The starting design was a nanobody modelled against a DUF930 domain-containing protein from Hyphomicrobiales.

Target sequence: MVKPSRMLSEKVLDDPRSQDARKELSALAPADQVAQLCGLEAMAQVGAWSKDLLPDRVVAYAMTDPKMVGNAFSADGAALHSKREWYQLKFKCELSPDHKKVAAFEFLVGEPIPKKDWVEHSLSDEDGSLD

Starting nanobody: QVQLVESGGGMVQPGGSLRLSCAASGFTLSYYSMSWVRRAPGKGPEWVSVILRFFNLKSYADSVEGRFTISRDNAKNTLYLQMNSLKPEDTALYYCARDNYFDIDDFDYWGQGTQVTVSS

Predicted starting complex, target first:
């Protein structure tokens, strides 16, 4: 597990360029807000850690259900999307008491998920930016 | 070799429209967040709009919201800025930039810019 010393998601969300991301986040149910906030932290942390990955999506429940114990959101069977590939992802995301910020984070990027298994996990590679 | 080449600028009267293009080469445009940034005469850079690679969300500076639309065509590897209801205040050199995601102060590649002049 990689355990960064600095959390990244708050600064990313506070930027004016994230105005619509903040609106989308605030419209979610509380449990989904936690999953999306932790997913944003995972994408930022993996991108800072890896020279080759360009994370753009996390599915916290892709292979196993995540767990919430106190303020800790744990996803042992998550998936991370980068450059048209899905990777195994494990992370532990500790939140502030109000669940609005990430206080601590650790992660492990695993092997690519074989394409034959993507449908089983409801994973896709469709590019939603086609005109 | 990463390149960004802007085009579509010109002179237009107030209330007019222009569409800017940014042709990207050396990388896959859809893998990155992309921004339009402008520099008016005698002023520093002003962020105009972004299309984020995560969530596929678009954002705009308040000064252009409702008048400008960012879009991209991944098959053509091209970013666009549709500018409607142009005002003299929109006069600037417009750049597309590759927005280094999650590092909000860093753009790692820029184009040469295309001039937009709005005057009567």
């Amino acid at each position: 597990m990689v355990k960064p010393s600095r959390m990244l998601s708050e600064k990313v969300l506070d930027d004016p360029r994230s105005q619509d991301a903040r609106k989308e986040l605030s419209a979610l149910a509380p449990a989904d807000q936690v999953a999306q906030l932790c997913g944003l932290e995972a994408m930022a942390q993996v991108g800072a850690w890896s020279k080759d990955l360009l994370p753009d999506r996390v599915v916290a429940y892709a292979m196993t259900d995540p767990k919430m114990v106190g303020n800790a959101f744990s996803a042992d069977g998550a998936a991370l999307h980068s450059k048209r590939e899905w990777y195994q992802l494990k992370f532990k995301c500790e939140l502030s008491p109000d669940h609005k910020k990430v206080a601590a984070f650790e992660f492990l990027v695993g092997e690519p998920i074989p394409k034959k298994d993507w449908v089983e996990h409801s994973l896709s590679d469709e590019d939603g930016s086609l005109d | 070799q990463v390149q960004l080449v802007e085009s579509g600028g010109g002179m237009v009267q107030p209330g007019g429209s222009l569409r800017l293009s940014c042709a990207a080469s050396g990388f896959t445009l859809s893998y990155y967040s992309m921004s339009w940034v402008r520099r008016a005469p005698g002023k520093g850079p002003e962020w105009v709009s972004v299309i984020l690679r995560f969530f596929n969300l678009k954002s705009y500076a308040d000064s252009v919201e409702g008048r400008f639309t960012i879009s991209r065509d991944n098959a053509k590897n091209t970013l666009y800025l549709q500018m409607n209801s142009l005002k003299p205040e929109d006069t600037a050199l417009y750049y597309c930039a590759r927005d280094n995601y999650f590092d909000i102060d860093d753009f790692d590649y820029w184009g040469q810019g295309t001039q937009v002049t709005v005057s009567s």

The binder's Trp47, Val50, Ser59 and Asp99 gathered around Arg17 in a target loop, while Phe54 in CDR2 and Phe102 in CDR3 lay on a hydrophobic helical surface around target Met43. CDR1 met target Leu54, Lys83 and Arg84. Numbering is sequential along each chain and follows no antibody scheme. All structures and effects were computed, and none was confirmed experimentally. Each design was made from, and compared with, the best binder so far, called the incumbent.

## Design 1

Tyr31, which rested against target Lys83 and Arg84, was changed to Glu. This was predicted to weaken binding and was not kept. Glu31 only grazed target Leu54 and Arg84, suggesting that a complementary charge could not replace the ring's packing.

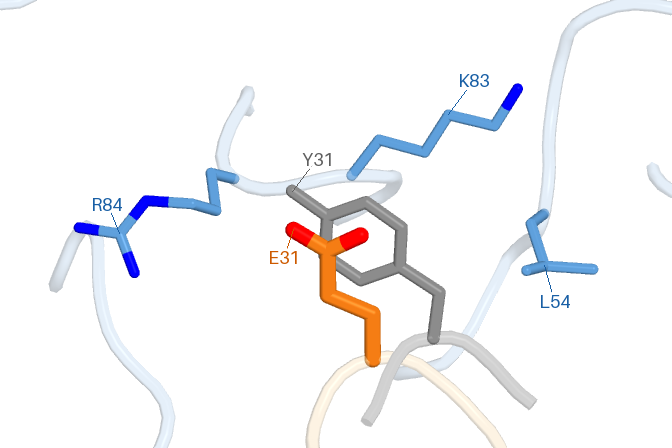
Tyr31 to Glu near target Leu54, Lys83 and Arg84, with the old side chain gray, the new one orange and target residues blue. Throughout, dashed lines are the polar contacts of just the one model drawn; the text follows the consensus of the predictions, so the two can differ.

## Design 2

Val50 to Tyr was combined with Leu57 to Phe. Val50 had touched target Arg17, and Leu57 the helical Asp20, Ala21 and Glu24. The pair was expected to reduce affinity greatly and was dropped. No reliable binding geometry emerged. Tyrosine may have crowded Arg17, although neither substitution was tested alone.

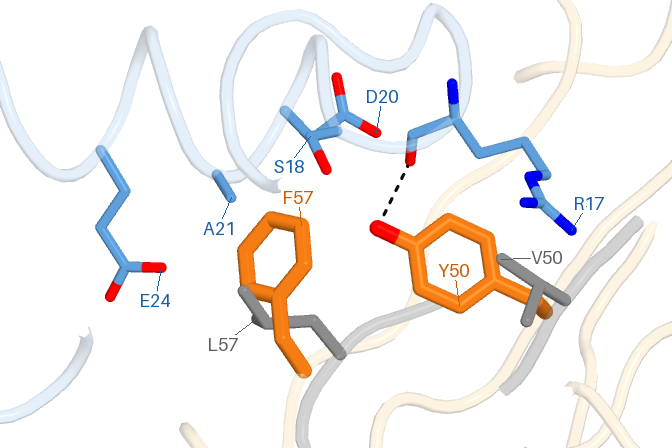
Val50 to Tyr and Leu57 to Phe, with target Arg17, Asp20, Ala21 and Glu24.

## Design 3

Tyr31 to Asn replaced the ring beside target Lys83 and Arg84. Arg53 to Gln altered a CDR2 residue that lay against target Leu54 and Asp56 and hydrogen-bonded to the Pro55 backbone. Together they were predicted to be strongly deleterious, and the incumbent stood. The binder could not be placed with confidence, perhaps because both shorter side chains gave up packing.

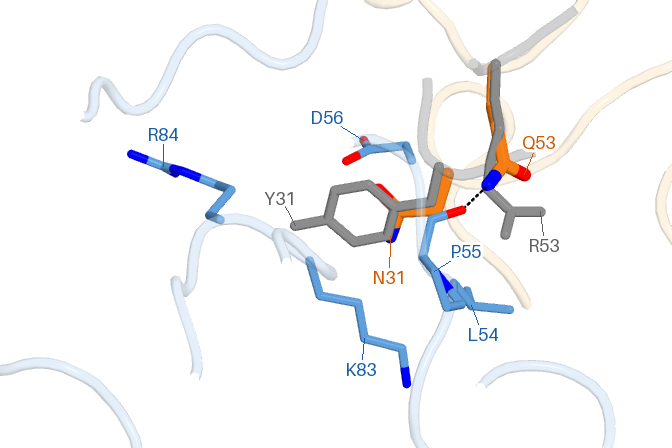
Tyr31 to Asn and Arg53 to Gln, with target Leu54, Pro55, Asp56, Lys83 and Arg84.

## Design 4

In CDR3, Tyr101 to Phe accompanied Phe102 to Leu. Tyr101 had lacked a stable contact, whereas Phe102 had covered target Val12, Leu40, Met43 and Ala44. The design was predicted to strengthen binding and became the incumbent.

Phe101 engaged target Val12, Asp15 and Arg17, while Leu102 retained Val12 and Ala44. Binder Asp106 gained a salt bridge to Arg17, and Ile104 left target Lys11 and Asp15. The loop apparently resettled to use both hydrophobic side chains, but their contributions were not separated.

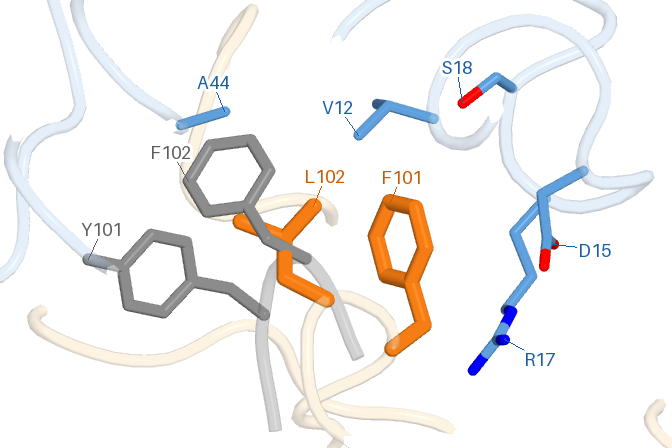
Tyr101 to Phe and Phe102 to Leu near target Val12, Asp15, Arg17 and Ala44, with the old binder laid onto the new pose.

## Design 5

Asn56, a CDR2 residue touching target Leu130, was changed to Ser. The substitution was predicted to be neutral and was not retained. Ser56 made no lasting contact, but a new hydrogen bond from binder Lys58 to the target Asp131 backbone may have compensated.

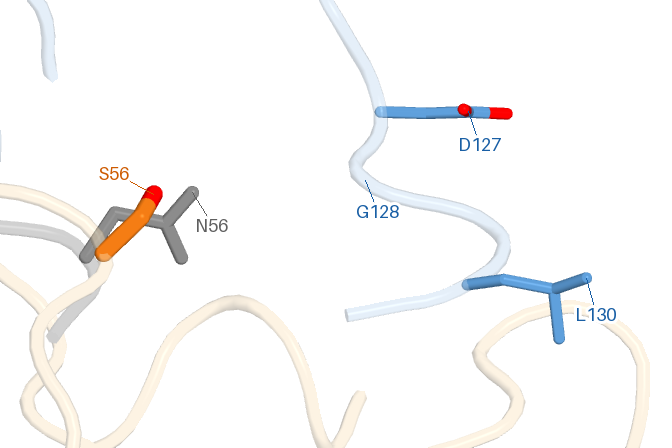
Asn56 to Ser, with target Asp127, Gly128 and Leu130.

## Design 6

Arg53 to Lys and Leu57 to Phe altered residues that contacted target Leu54 through Asp56, and Ala21 and Glu24, respectively. Affinity was expected to stay about the same, and the incumbent remained. Lys53 barely reached its partners, while Phe57 preserved the leucine's contacts. Gains elsewhere, including a hydrogen bond from binder Ser59 to the target Asp20 backbone, possibly offset the loss.

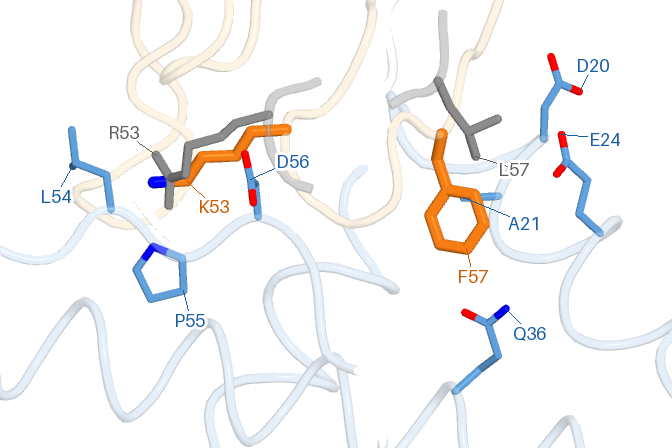
Arg53 to Lys and Leu57 to Phe, with target Ala21, Glu24, Leu54, Pro55 and Asp56.

## Design 7

Arg53 to Gly and Leu102 to Gly removed the side chains facing target Leu54 through Asp56, and Val12 and Ala44. Binding was predicted to weaken sharply, so both were discarded. No dependable complex was obtained. Lost packing and greater flexibility in both loops were plausible causes.

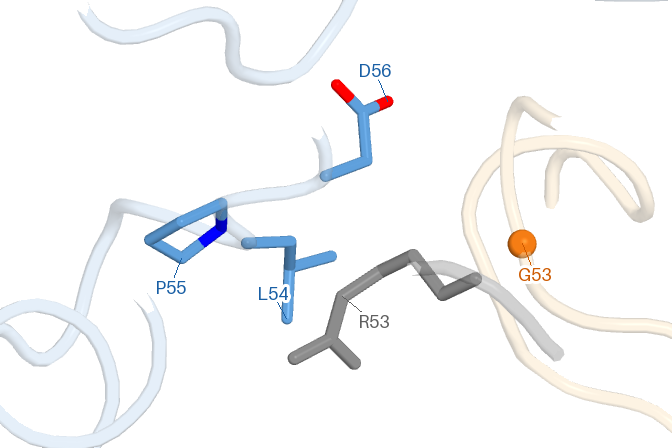
Arg53 to Gly near target Leu54, Pro55 and Asp56, with the variant laid onto the earlier design's pose.

## Design 8

Lys58 to Glu was paired with Asp99 to Thr. The original residues had formed salt bridges with target Asp131 and Arg17, respectively. The combination was predicted to be highly deleterious and was set aside. Its placement was uncertain, but either losing the charge that paired with Arg17 or putting an acid beside Asp131 could have been responsible.

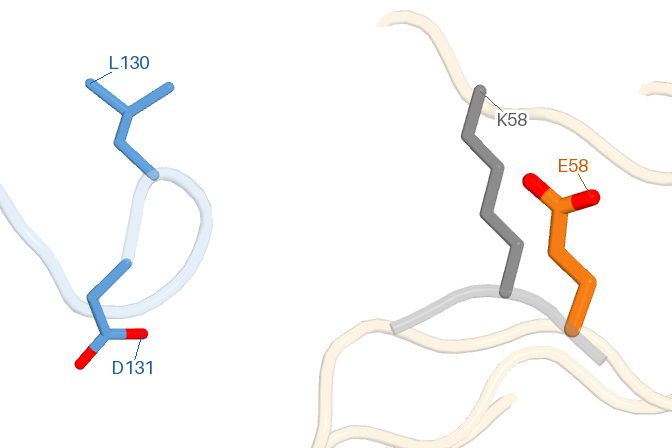
Lys58 to Glu, with target Leu130 and Asp131.

## Design 9

Tyr31 to Ala came with Lys58 to Val. Tyr31 had contacted target Lys83 and Arg84, and Lys58 target Leu130 and Asp131. These substitutions were expected to reduce affinity markedly and were not kept. With no trustworthy geometry, a cost from losing the ring and the salt bridge could only be inferred.

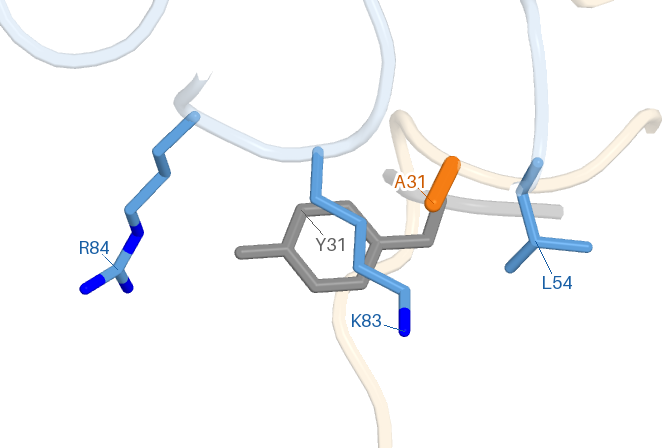
Tyr31 to Ala, with target Leu54, Lys83 and Arg84.

## Design 10

Asp99 to Glu lengthened a CDR3 side chain that was salt-bridged to target Arg17. This alone was predicted to weaken binding greatly, leaving the incumbent in place. The binder found no well-defined position. Because charge was conserved, the site probably depended on aspartate's shorter reach.

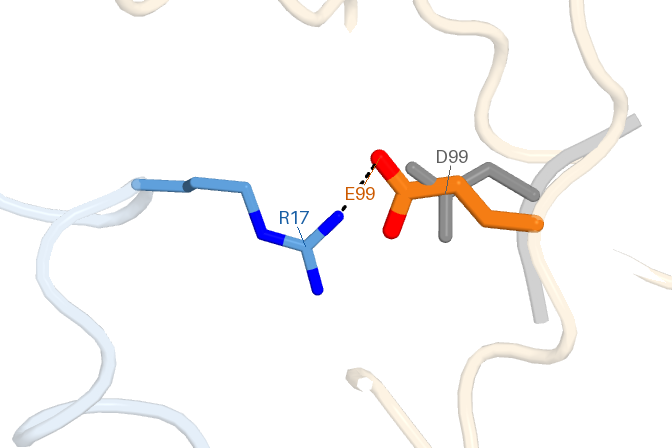
Asp99 to Glu, with target Arg17.

## Design 11

Val50 to Thr and Asp99 to Asn changed two neighbours of target Arg17, one packed against it and the other paired with its charge. The design was predicted to be severely deleterious and was dropped. It yielded no convincing complex. Both substitutions roughly preserved shape, pointing to added polarity at position 50, lost charge at 99, or both.

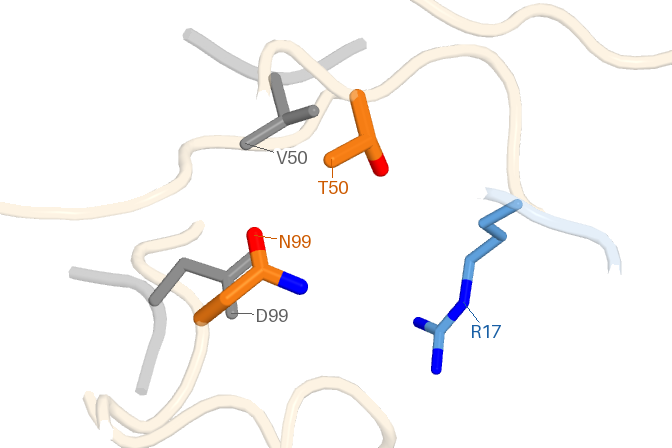
Val50 to Thr and Asp99 to Asn, with target Arg17.

## Design 12

Phe55 in CDR2, which lay against target Ala21 and Leu40, was changed to Tyr. The substitution was expected to enhance affinity substantially and was carried forward.

Tyr55 packed against target Gln36, Met43 and Arg57, hydrogen-bonded to Gln36 and the Val58 backbone, and paired its own backbone with that of target Asp56. Binder Ser59 and Tyr60 also gained hydrogen bonds to target Asp20. The hydroxyl probably let the ring settle between helix and strand, where polar partners bordered a hydrophobic surface.

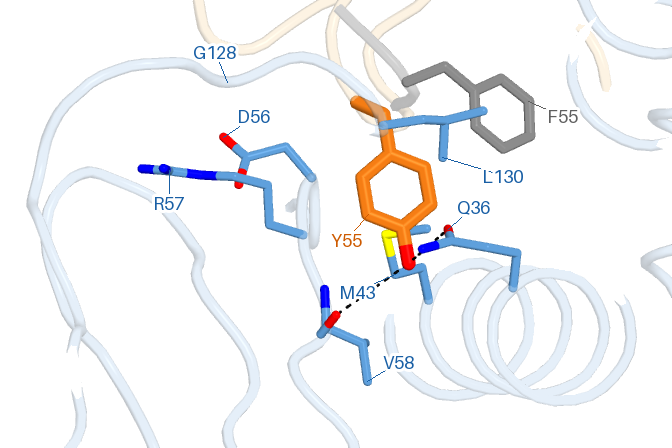
Phe55 to Tyr, with target Gln36, Met43, Asp56, Arg57 and Val58.

## Design 13

Leu29 to Phe, at a CDR1 position without stable target contact, was combined with Tyr55 to Phe, at the residue bonded to target Gln36, Asp56 and Val58. Binding was predicted to weaken greatly, and the incumbent was retained. Phe29 stayed off the target, while Phe55 touched Leu40 and Met43 without those hydrogen bonds. Given Design 12, the missing hydroxyl was the likelier cause.

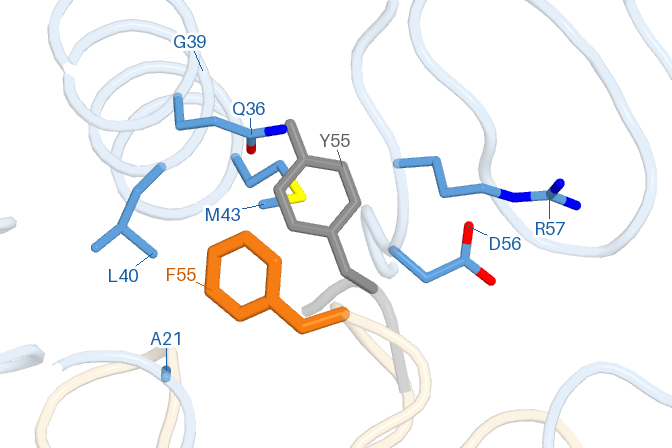
Tyr55 to Phe, with target Gln36, Leu40, Met43, Asp56 and Arg57.

## Design 14

Phe54 to Asp was joined by Leu102 to Phe. Phe54 had covered target Val12, Leu40 and Met43; Leu102 had touched Val12 and Ala44 and bonded through its backbone to Lys11. The pair was predicted to be strongly deleterious and was discarded. Asp54 kept only Met43, although Phe102 reached Val12, Leu40 and Met43. A carboxylate was probably costly on this nonpolar patch.

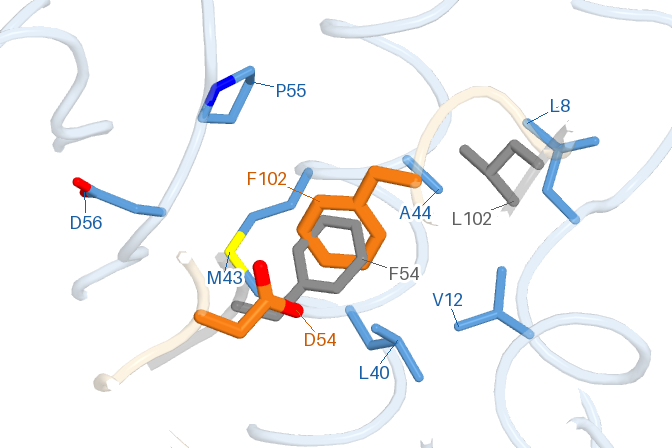
Phe54 to Asp and Leu102 to Phe, with target Val12, Leu40, Met43 and Ala44.

## Design 15

Phe54 to Asn and Phe101 to Tyr changed the rings lying on target Val12, Leu40 and Met43, and on Val12, Asp15 and Arg17, respectively. The design was expected to reduce affinity and was not adopted. Tyr101 gained a hydrogen bond to target Ser18, but Asn54 retained only Met43, and binder Tyr55 lost packing against target Gln36 and Met43. Poorer hydrophobic coverage may have outweighed the new bond.

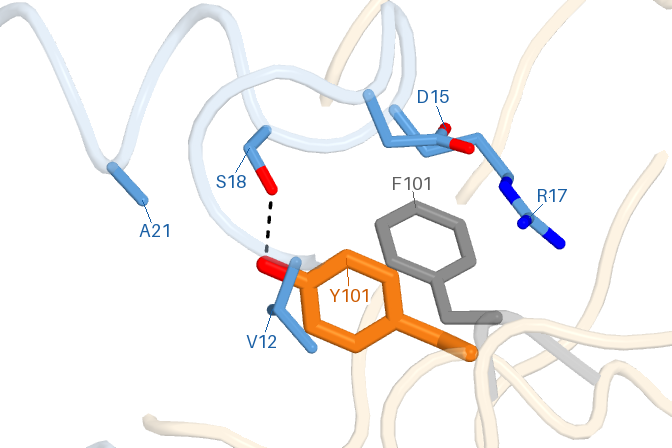
Phe101 to Tyr, with target Val12, Asp15, Arg17 and Ser18.

## Design 16

Asn56 to Arg was paired with Phe101 to Glu. Asn56 had touched target Gly128, and Phe101 target Val12, Asp15 and Arg17. The net effect was predicted to be neutral, so the incumbent stood. Arg56 formed salt bridges with target Asp56, Glu126 and Asp131, whereas Glu101 had no consistent partner. A gain and a loss may have cancelled.

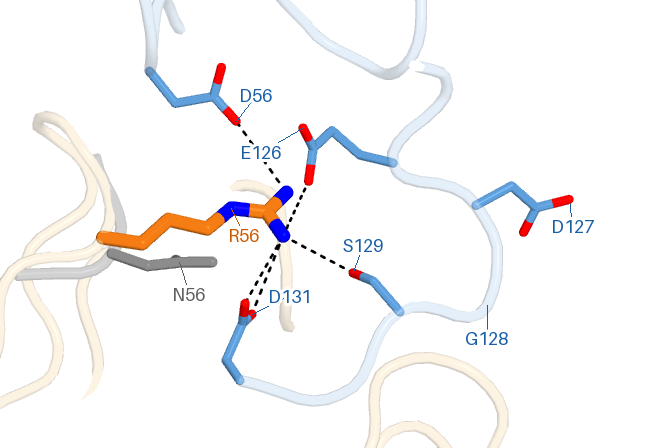
Asn56 to Arg, with target Asp56, Glu126, Gly128 and Asp131.

## Design 17

Asn56 to Gly removed the side chain beside target Gly128, and Asp106 to Pro replaced a CDR3 residue salt-bridged to target Arg17. The pair was predicted to be beneficial and gave a new incumbent.

Gly56 made no persistent contact, and Pro106 only brushed Arg17. Binder Arg72 gained a salt bridge to target Asp131, Asp73 met target Leu130, and Ser59 bonded to the target Ala21 backbone, while Tyr55 lost its bond to Val58. Contacts at the substituted positions did not explain the gain; altered loop conformations may have contributed.

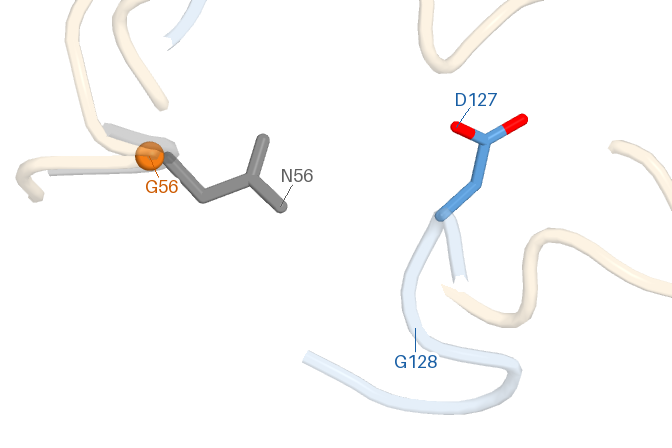
Asn56 to Gly, with target Asp127 and Gly128.

## The resulting interface

Design 17 was the best overall and was predicted to bind far more strongly than the start. It carried Phe55 to Tyr, Asn56 to Gly, Tyr101 to Phe, Phe102 to Leu and Asp106 to Pro.

Final nanobody: QVQLVESGGGMVQPGGSLRLSCAASGFTLSYYSMSWVRRAPGKGPEWVSVILRFYGLKSYADSVEGRFTISRDNAKNTLYLQMNSLKPEDTALYYCARDNFLDIDPFDYWGQGTQVTVSS

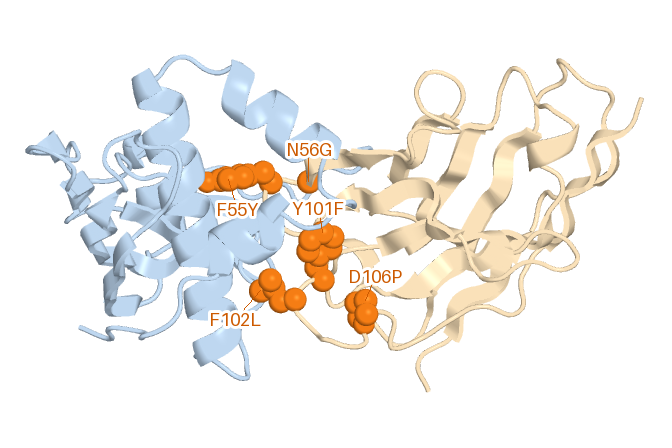
The final complex, with the target pale blue, the binder pale orange and side chains that differ from the start as orange spheres.

The predictions favored a binder with tyrosine at 55, offering a ring and a hydroxyl near target Gln36 and the adjacent strand. They favored hydrophobic side chains at 54, 101 and 102 over the target patch of Val12, Leu40 and Met43, and aspartate specifically at 99 opposite target Arg17. Tyr31 was preferred beside target Lys83. Evidence for a small nonpolar residue at 50 and long basic residues at 53 and 58 came only from paired substitutions. Position 56 accepted varied residues, and the salt bridge from 106 was dispensable alongside Gly56. The changes to avoid were removing the Tyr55 hydroxyl, placing small polar residues at 54, losing the ring at 31, and lengthening or neutralizing Asp99.